# A helical minibinder against a Bacillota pseudouridine synthase

The starting design is a helical minibinder of 72 residues that lies against a pseudouridine synthase from Bacillota, mainly through its first and third helices.

Target sequence: MRIRLDKWLSHQGLGSRKEVNALIRAGRVRVNGTTITVPKHIVEESDSVQYDTNDVAFPRYAYFLLHKPKGVLSATRDKRQTVLDLLRTEDRFRPLFPVGRLDMDTTGLLLLTDDGRLAHALLSPRRHVEKEYYAELDIPIDEALIADFAKGILLEPEGILTRPAHLFLREDGRVSVTITEGKYHQVKRMFAAGNRKVLSLHRHRMGPLVLDADLPEGEYRPLREEEIEQLRLAAGQRPEGGLGSEER

Starting binder: MRISEAEARQLLSDMEEFLEEFRREEGLSDEELAALIESGRDSDLQNYLEVIAAQLAFYYFGAAAAEAARRQ

Co-folded model of the target and the binder:
């Protein structure tokens, strides 16, 4: 990560951008043992940063909410375009991976992170993390299909019965479907079993994360601190700075 | 280089724990789990295995650099 010193220190909670600028200009910040008085100085993850005598650590992990466009793979490596190819240069130094993959032709909310413990918890079948999709269909839903989704759908050829899924008609004419598992092409296969073809598929929500209405396709943002905390709670992780609970 | 050797060993331990948990929660035999992994017919399972592979590549890259230095 290459970032301005003033921006980075502000993100670490030392103060507002203006306050941090004052600290830097006052000679209270060292980078690699050298006092730096230029707020725009670039720091990298390998740099040692001190404020007065206290180390200021780089963030251990990054968390991004991506509005994935069509035609991009939820993969870390492929000869075709991947979600990692959408990253700005300054974000490419981290070993980011997608969590809760979307099919190539599916759009919407995708989490990118390098936090492996969080990925472990979110992808575990034990957690049953909700994923809500909006879909356009060739044939409207009816009460029978809603009831079938609530009971579970048999997916062929594996013969797997899905967990209960919540299906309803939205006011905009698309349907909403919420699932708590991640089988291959699951939403499309569930609708296909009900003799509906999915014409478009868009993930709106994954657990506590909700896709911003104003985040354009192909763009991404860092998660807010509140979103990270909610993900950790959904994952059964202890809150930052608190005493851990011993949960099994 | 984002992870240490100790973190890489913990990552492998975490993967083993995840796979056993997955097998139990899904009610699979060892053979059924292996078949599911080979087929790729569980997107969350495949996603997690890719996460592990991506993180191990960072450990391996650091280990490769250290090994190259020792060869000279």
């Amino acid at each position: 990560m290459r970032i301005r010193l003033d921006k980075w220190l502000s993100h670490q909670g030392l103060g507002s951008r203006k306050e941090v600028n004052a600290l830097i200009r006052a000679g209270r910040v060292r980078v690699n043992g050298t006092t730096i008085t230029v707020p725009k100085h670039i720091v990298e993850e390998s740099d040692s940063v001190q404020y007065d005598t206290n180390d200021v650590a780089f963030p251990r992990y990054a968390y991004f909410l991506l509005h994935k466009p069509k035609g991009v793979l939820s993969a870390t490596r492929d000869k075709r375009q991947t979600v990692l190819d959408l990253l700005r240069t300054e974000d490419r130094f981290r070993p980011l991976f997608p969590v809760g993959r979307l099919d190539m032709d599916t759009t919407g909310l995708l989490l990118l992170t390098d936090d492996g413990r969080l990925a472990h918890a979110l992808l575990s079948p034990r957690r049953h993390v909700e994923k809500e999709y909006y879909a356009e269909l060739d044939i409207p839903i009816d009460e029978a299909l809603i009831a079938d989704f609530a009971k579970g759908i048999l997916l062929e050829p594996e013969g797997i019965l899905t967990r209960p899924a919540h299906l309803f008609l939205r006011e905009d004419g698309r349907v909403s479907v919420t699932i708590t598992e991640g089988k291959y092409h699951q939403v499309k296969r569930m609708f296909a079993a009900g003799n509906r073809k999915v014409l478009s598929l868009h993930r709106h929500r994954m657990g506590p994360l909700v896709l911003d209405a104003d985040l354009p396709e192909g763009e991404y943002r860092p998660l807010r601190e509140e979103e990270i905390e909610q993900l950790r709670l959904a994952a059964g992780q202890r809150p930052e700075g608190g005493l851990g609970s011993e949960e099994r | 280089m984002r992870i240490s050797e100790a973190e890489a060993r913990q990552l492998l331990s975490d993967m083993e724990e995840f796979l056993e948990e997955f097998r139990r929660e899904e009610g699979l035999s060892d053979e059924e789990l292996a078949a599911l992994i080979e087929s790729g017919r569980d997107s969350d399972l495949q996603n997690y295995l890719e996460v592990i592979a991506a993180q191990l590549a960072f450990y391996y890259f650091g280990a490769a650099a250290a090994e190259a230095a020792r060869r000279q």

Binder helix 1 runs along the target's H120 to R126. The loop ahead of helix 3 meets the target's E158, K183 and Y184, and helix 3 follows the target loop from R101 back to P95. All structures and binding effects here are computed estimates, which only experiments could confirm.

Each variant is compared with the parent sequence, the best design up to that point. Substitutions always refer to the binder.

## Helices 1, 3 and 4

The first variant combines E25M and N47E. E25 rests against the target's P125 and R126, while N47 hydrogen-bonds to the backbone of the target's P98, G100 and R101. Once both substitutions are made, the binder is predicted to bind far more loosely. No reliable pose emerges. Glutamate cannot donate hydrogen bonds as asparagine does, a plausible cause, although E25M may contribute.

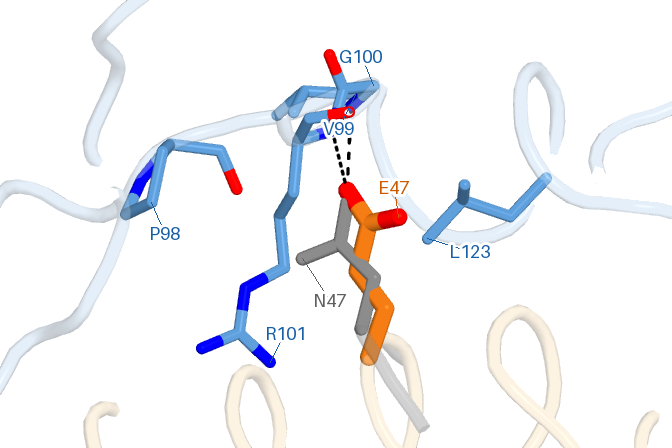
N47E beside the target's P98, G100 and R101, with the old side chain gray, the new one orange and target residues blue. The close-ups each come from a single predicted structure, whose polar contacts are dashed; only those that persist from model to model count as bonds in the text.

V51I and F58R both lie on helix 3, where V51 touches the target's F97 and A119, and F58 touches P95. As a result of the pair, predicted affinity rises, and this variant becomes the parent sequence. I51 contacts only F97, and R58 still lies against P95. Isoleucine may fill its nonpolar site better, but the contacts neither explain the gain nor show which substitution supplies it.

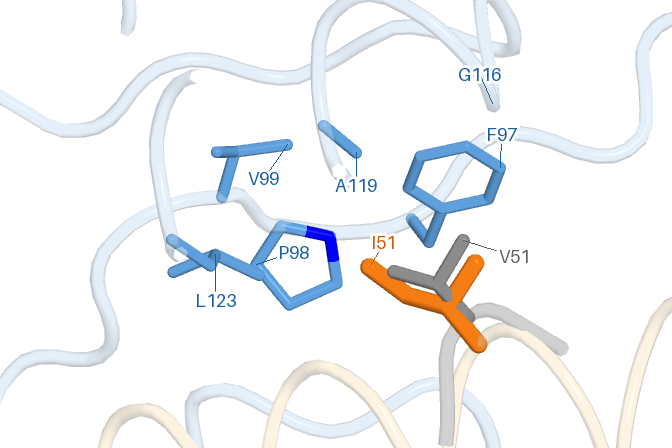
V51I among the target's F97, P98, A119 and L123.

On helix 4, A69 grazes the target's R77, and R70 leans on T76 and R77. Consider A69Y with R70L, which leaves predicted binding about the same, so the parent sequence stays. Neither new residue holds a steady contact, and the binder's E50 loses its hydrogen bonds to the target's T76. This edge of the interface seems to contribute little.

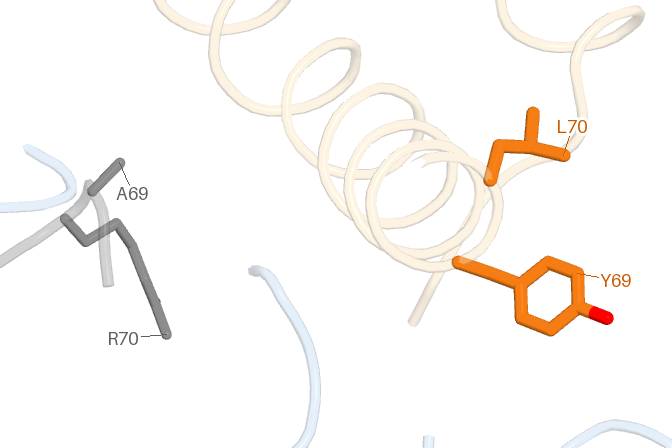
R70L and A69Y, with the old binder laid onto the new pose and no target residue near enough to draw.

F18W and I51D alter two nonpolar contacts: F18 sits against the target's H120, L123 and S124, and I51 against F97. In comparison to the parent sequence, this variant shows a large loss of predicted affinity. The complex cannot be modelled with confidence. Tryptophan may be too bulky, or aspartate may pay heavily for shedding water beside an aromatic ring.

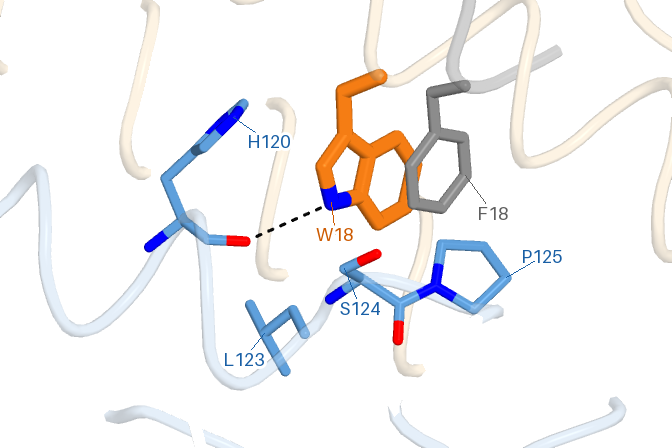
F18W beside the target's H120, L123, S124 and P125.

## Helix 1 and the loop beyond it

E21R is paired with Q72L. E21 hydrogen-bonds to the target's S124 and forms a salt bridge with R126, whereas Q72 only brushes K79. Once these substitutions are in place, the binder is expected to bind much more loosely. R21 puts a positive charge beside R126, L72 has no steady partner, and the binder's N47 loses its bond to the R101 backbone. Turning attraction into repulsion is the likelier cause.

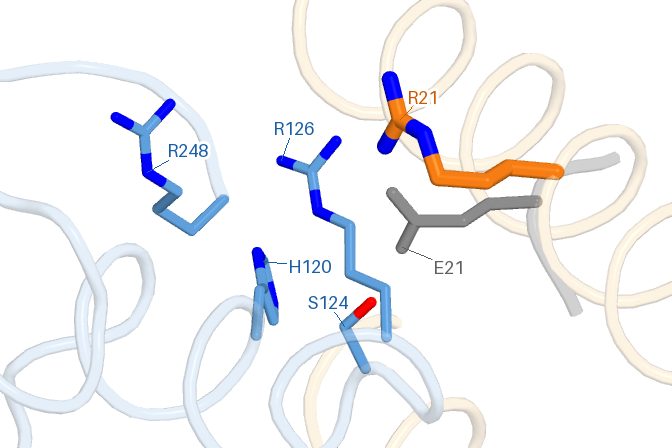
E21R near the target's H120, S124 and R126.

Another variant joins E21R to R41A and R70N. E21 pairs with the target's R126, R41 forms a salt bridge with E158 and lies on Y184, and R70 touches T76 and R77. As a result of the three, much of the predicted affinity is lost. R21 again faces R126, and N70 makes no lasting contact. A41 keeps a backbone hydrogen bond to Y184 but cannot form the salt bridge. Two large losses sharing E21R implicate the charge reversal, although neither isolates it.

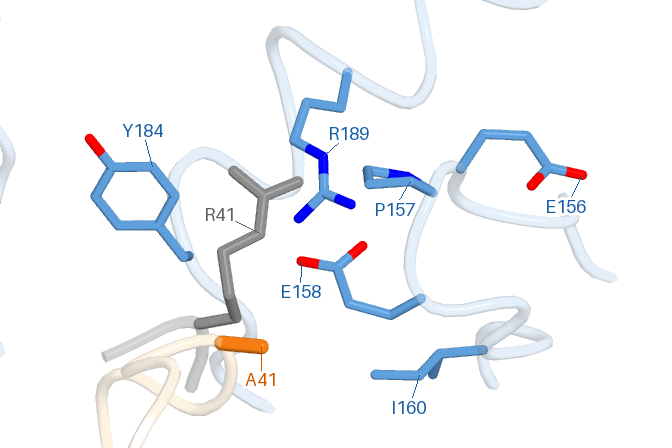
R41A near the target's E158, Y184 and R189.

In the parent sequence, D14 only skims the target's H120, while E21 engages S124 and R126. Consider D14S with E21D, which has little effect on computed binding and is not carried forward. S14 remains marginal. The shorter D21 gives up the S124 hydrogen bond but keeps the R126 salt bridge, suggesting that charge matters more here than length.

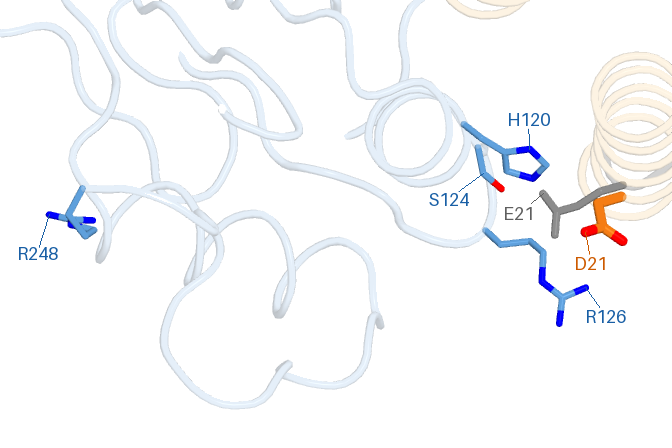
E21D near the target's S124 and R126.

M1H, E21W and S43L come together. M1 has no steady contact, E21 pairs with the target's R126, and S43 makes a backbone hydrogen bond to G182. In comparison to the parent sequence, the variant shows a steep fall in predicted affinity. No dependable pose is found. Losing the acid at position 21 fits the earlier results, but leucine may also suit the polar surroundings of position 43 poorly.

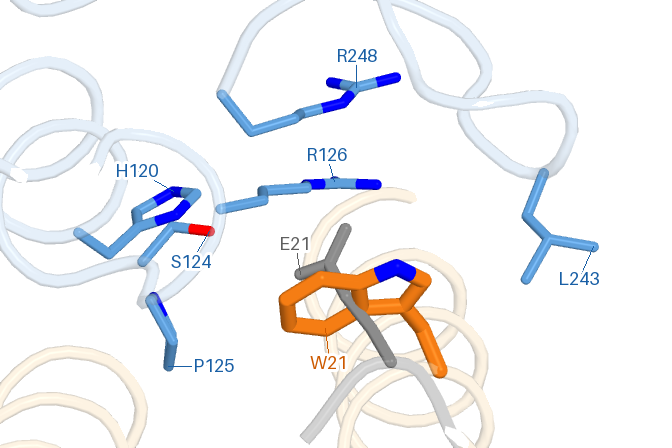
E21W near the target's S124, P125 and R126.

The next substitutions are E25A, E26Q and Y48F. E25 touches the target's P125 and R126, E26 forms a salt bridge with K183 close to the like-charged E181, and Y48 lies on H120 and L123. Once all three are made, the binder is predicted to bind about as before, and the parent sequence is kept. A25 still reaches P125, Q26 hydrogen-bonds to K183, and F48 stays on H120. The two charges and the tyrosine hydroxyl appear dispensable, unless their effects cancel.

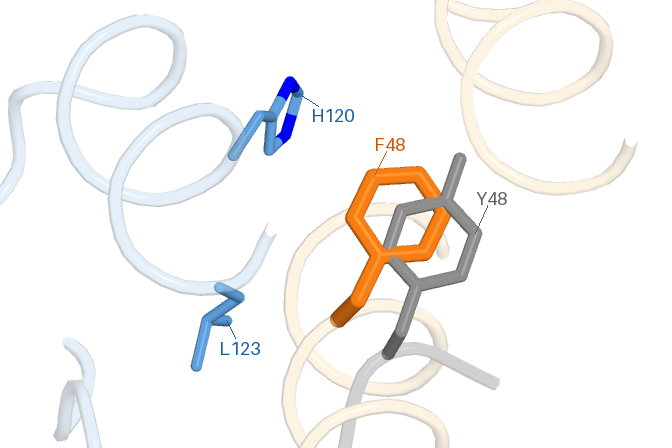
Y48F beside the target's H120 and L123.

F22I, R41S and I51L change the residues that meet the target's P125, E158 and F97, respectively. As a result of these substitutions, predicted affinity falls. I22 and L51 keep their partners, and S41 retains the backbone bond to the target's Y184, but the E158 salt bridge is gone. That may explain the decline, as may a poorer fit of either nonpolar side chain.

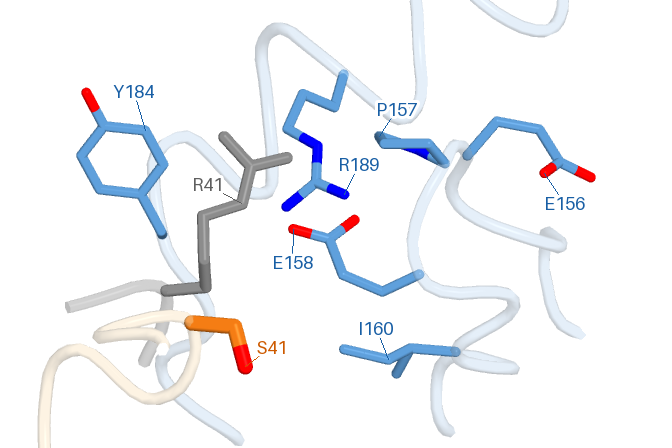
R41S near the target's E158, Y184 and R189.

## Helix 3 and its neighbors

N47 hydrogen-bonds to the target backbone at P98, G100 and R101, while R71 has no steady contact. Consider N47M with R71H, which worsens predicted binding. H71 is also free of the target. M47 nestles against the same loop and L123 but makes none of the hydrogen bonds, so filling the space apparently cannot replace satisfying the polar backbone.

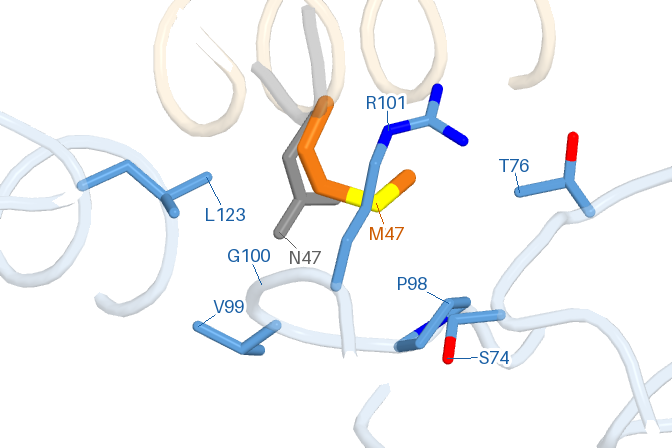
N47M against the target's P98, G100, R101 and L123.

Q46L and N47H change adjacent residues: Q46 grazes the target's R101, and N47 bonds to the loop backbone. In comparison to the parent sequence, the variant shows a severe loss of computed affinity. L46 has no steady contact, and H47 keeps the bond to P98 but not those to G100 and R101. A rigid ring probably cannot reproduce the geometry of the small amide.

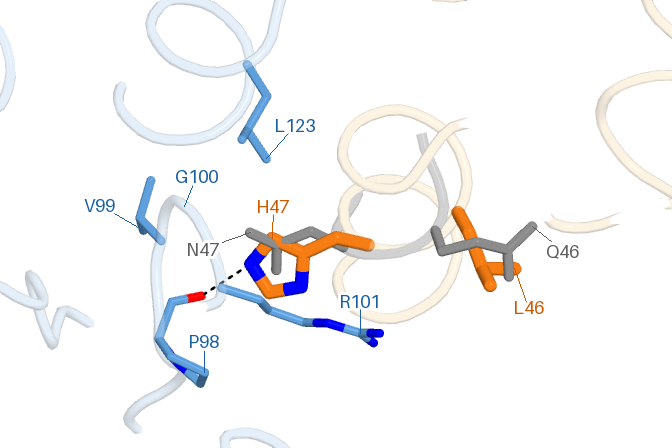
N47H and Q46L near the target's P98, G100 and R101.

E26Y, S43D and E50D are tried together. E26 sits between the target's K183 and E181, S43 bonds to the G182 backbone, and E50 touches A75 and hydrogen-bonds to T76. Once these substitutions are made, the binder is predicted to bind more tightly, and this variant becomes the parent sequence. Y26 lies against the target's P125 and K183. D43 keeps the G182 bond and, despite the nearby target D103, joins D50 in forming salt bridges with R101. The paired acids and the new aromatic contact could each help.

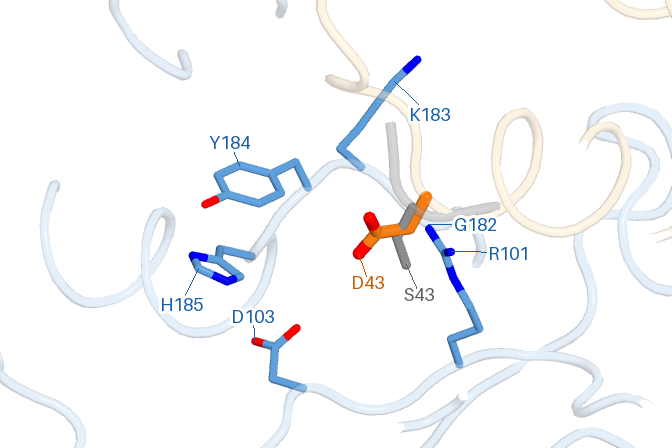
S43D near the target's R101, D103 and G182.

A54I and R70A replace two residues that have no steady target contact in the new parent sequence. As a result of the pair, predicted affinity is neither gained nor lost, and the parent stays. A70 remains unengaged. I54 reaches the target's T76 and the binder's E25 gains a salt bridge with the target's R163, but the binder's R58 leaves P95. These peripheral changes may offset one another or simply matter little.

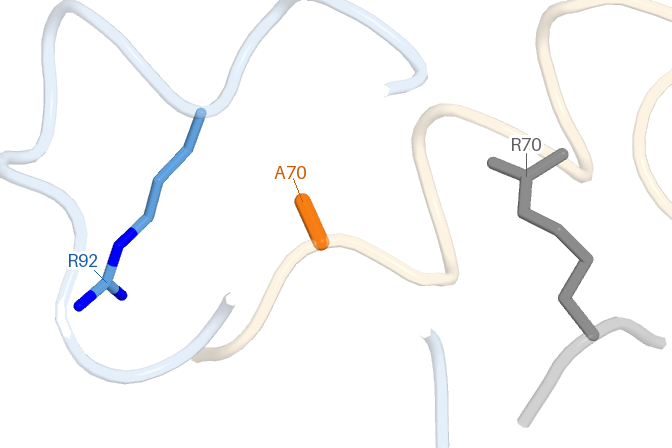
R70A near the target's R92, with the old binder laid onto the new pose.

M1S, N47W and R71Y change two residues without steady contacts, along with the asparagine bonded to the target's P98, G100 and R101. Consider this combination, which sharply worsens predicted binding. No convincing pose is obtained. Tryptophan probably crowds the loop and disrupts its hydrogen bonds, in keeping with the other replacements of N47.

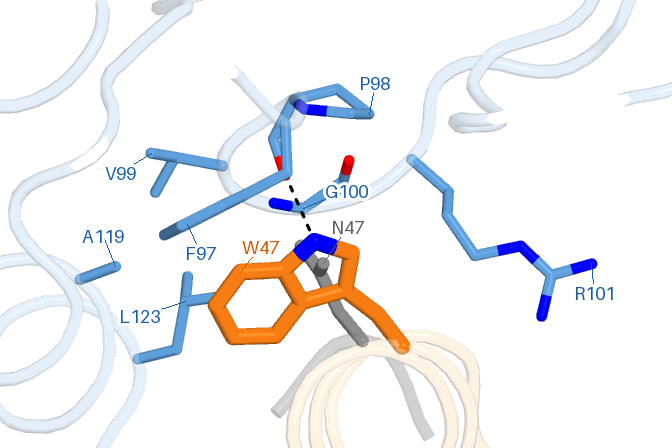
N47W among the target's F97, P98, G100, R101 and L123.

## What the target asks of a binder

The best design carries E26Y, S43D, E50D, V51I and F58R. It is predicted to bind better than the starting design, with a confidently modelled interface.

Final binder: MRISEAEARQLLSDMEEFLEEFRREYGLSDEELAALIESGRDDDLQNYLDIIAAQLARYYFGAAAAEAARRQ

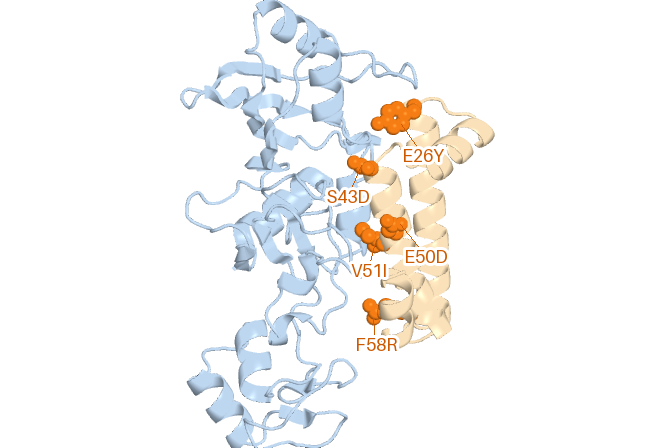
The whole final complex, with the target pale blue, the binder pale orange and side chains that differ from the start as orange spheres.

The predictions favor asparagine at binder position 47, where a compact amide can bond to the target backbone at P98, G100 and R101. They also favor an acid, glutamate or aspartate, at position 21 opposite the target's R126. Aspartates at 43 and 50 complement the target's R101, and arginine at 41 complements E158, although these preferences all come from combined substitutions. The binder's D42 and D44, never varied, pair with the target's K183 and K131.

Around these polar anchors, the favored binder lays aromatic rings at 18, 22, 26 and 48 on the target's H120 to P125 stretch, with isoleucine at 51 on F97 and arginine at 58 on P95. Positions 14, 25, 54, 69 and 70 appear tolerant. The predictions argue against replacing N47, placing a positive or bulky residue at 21, or removing the charge at 41, and against combining a larger ring at 18 with an acid at 51.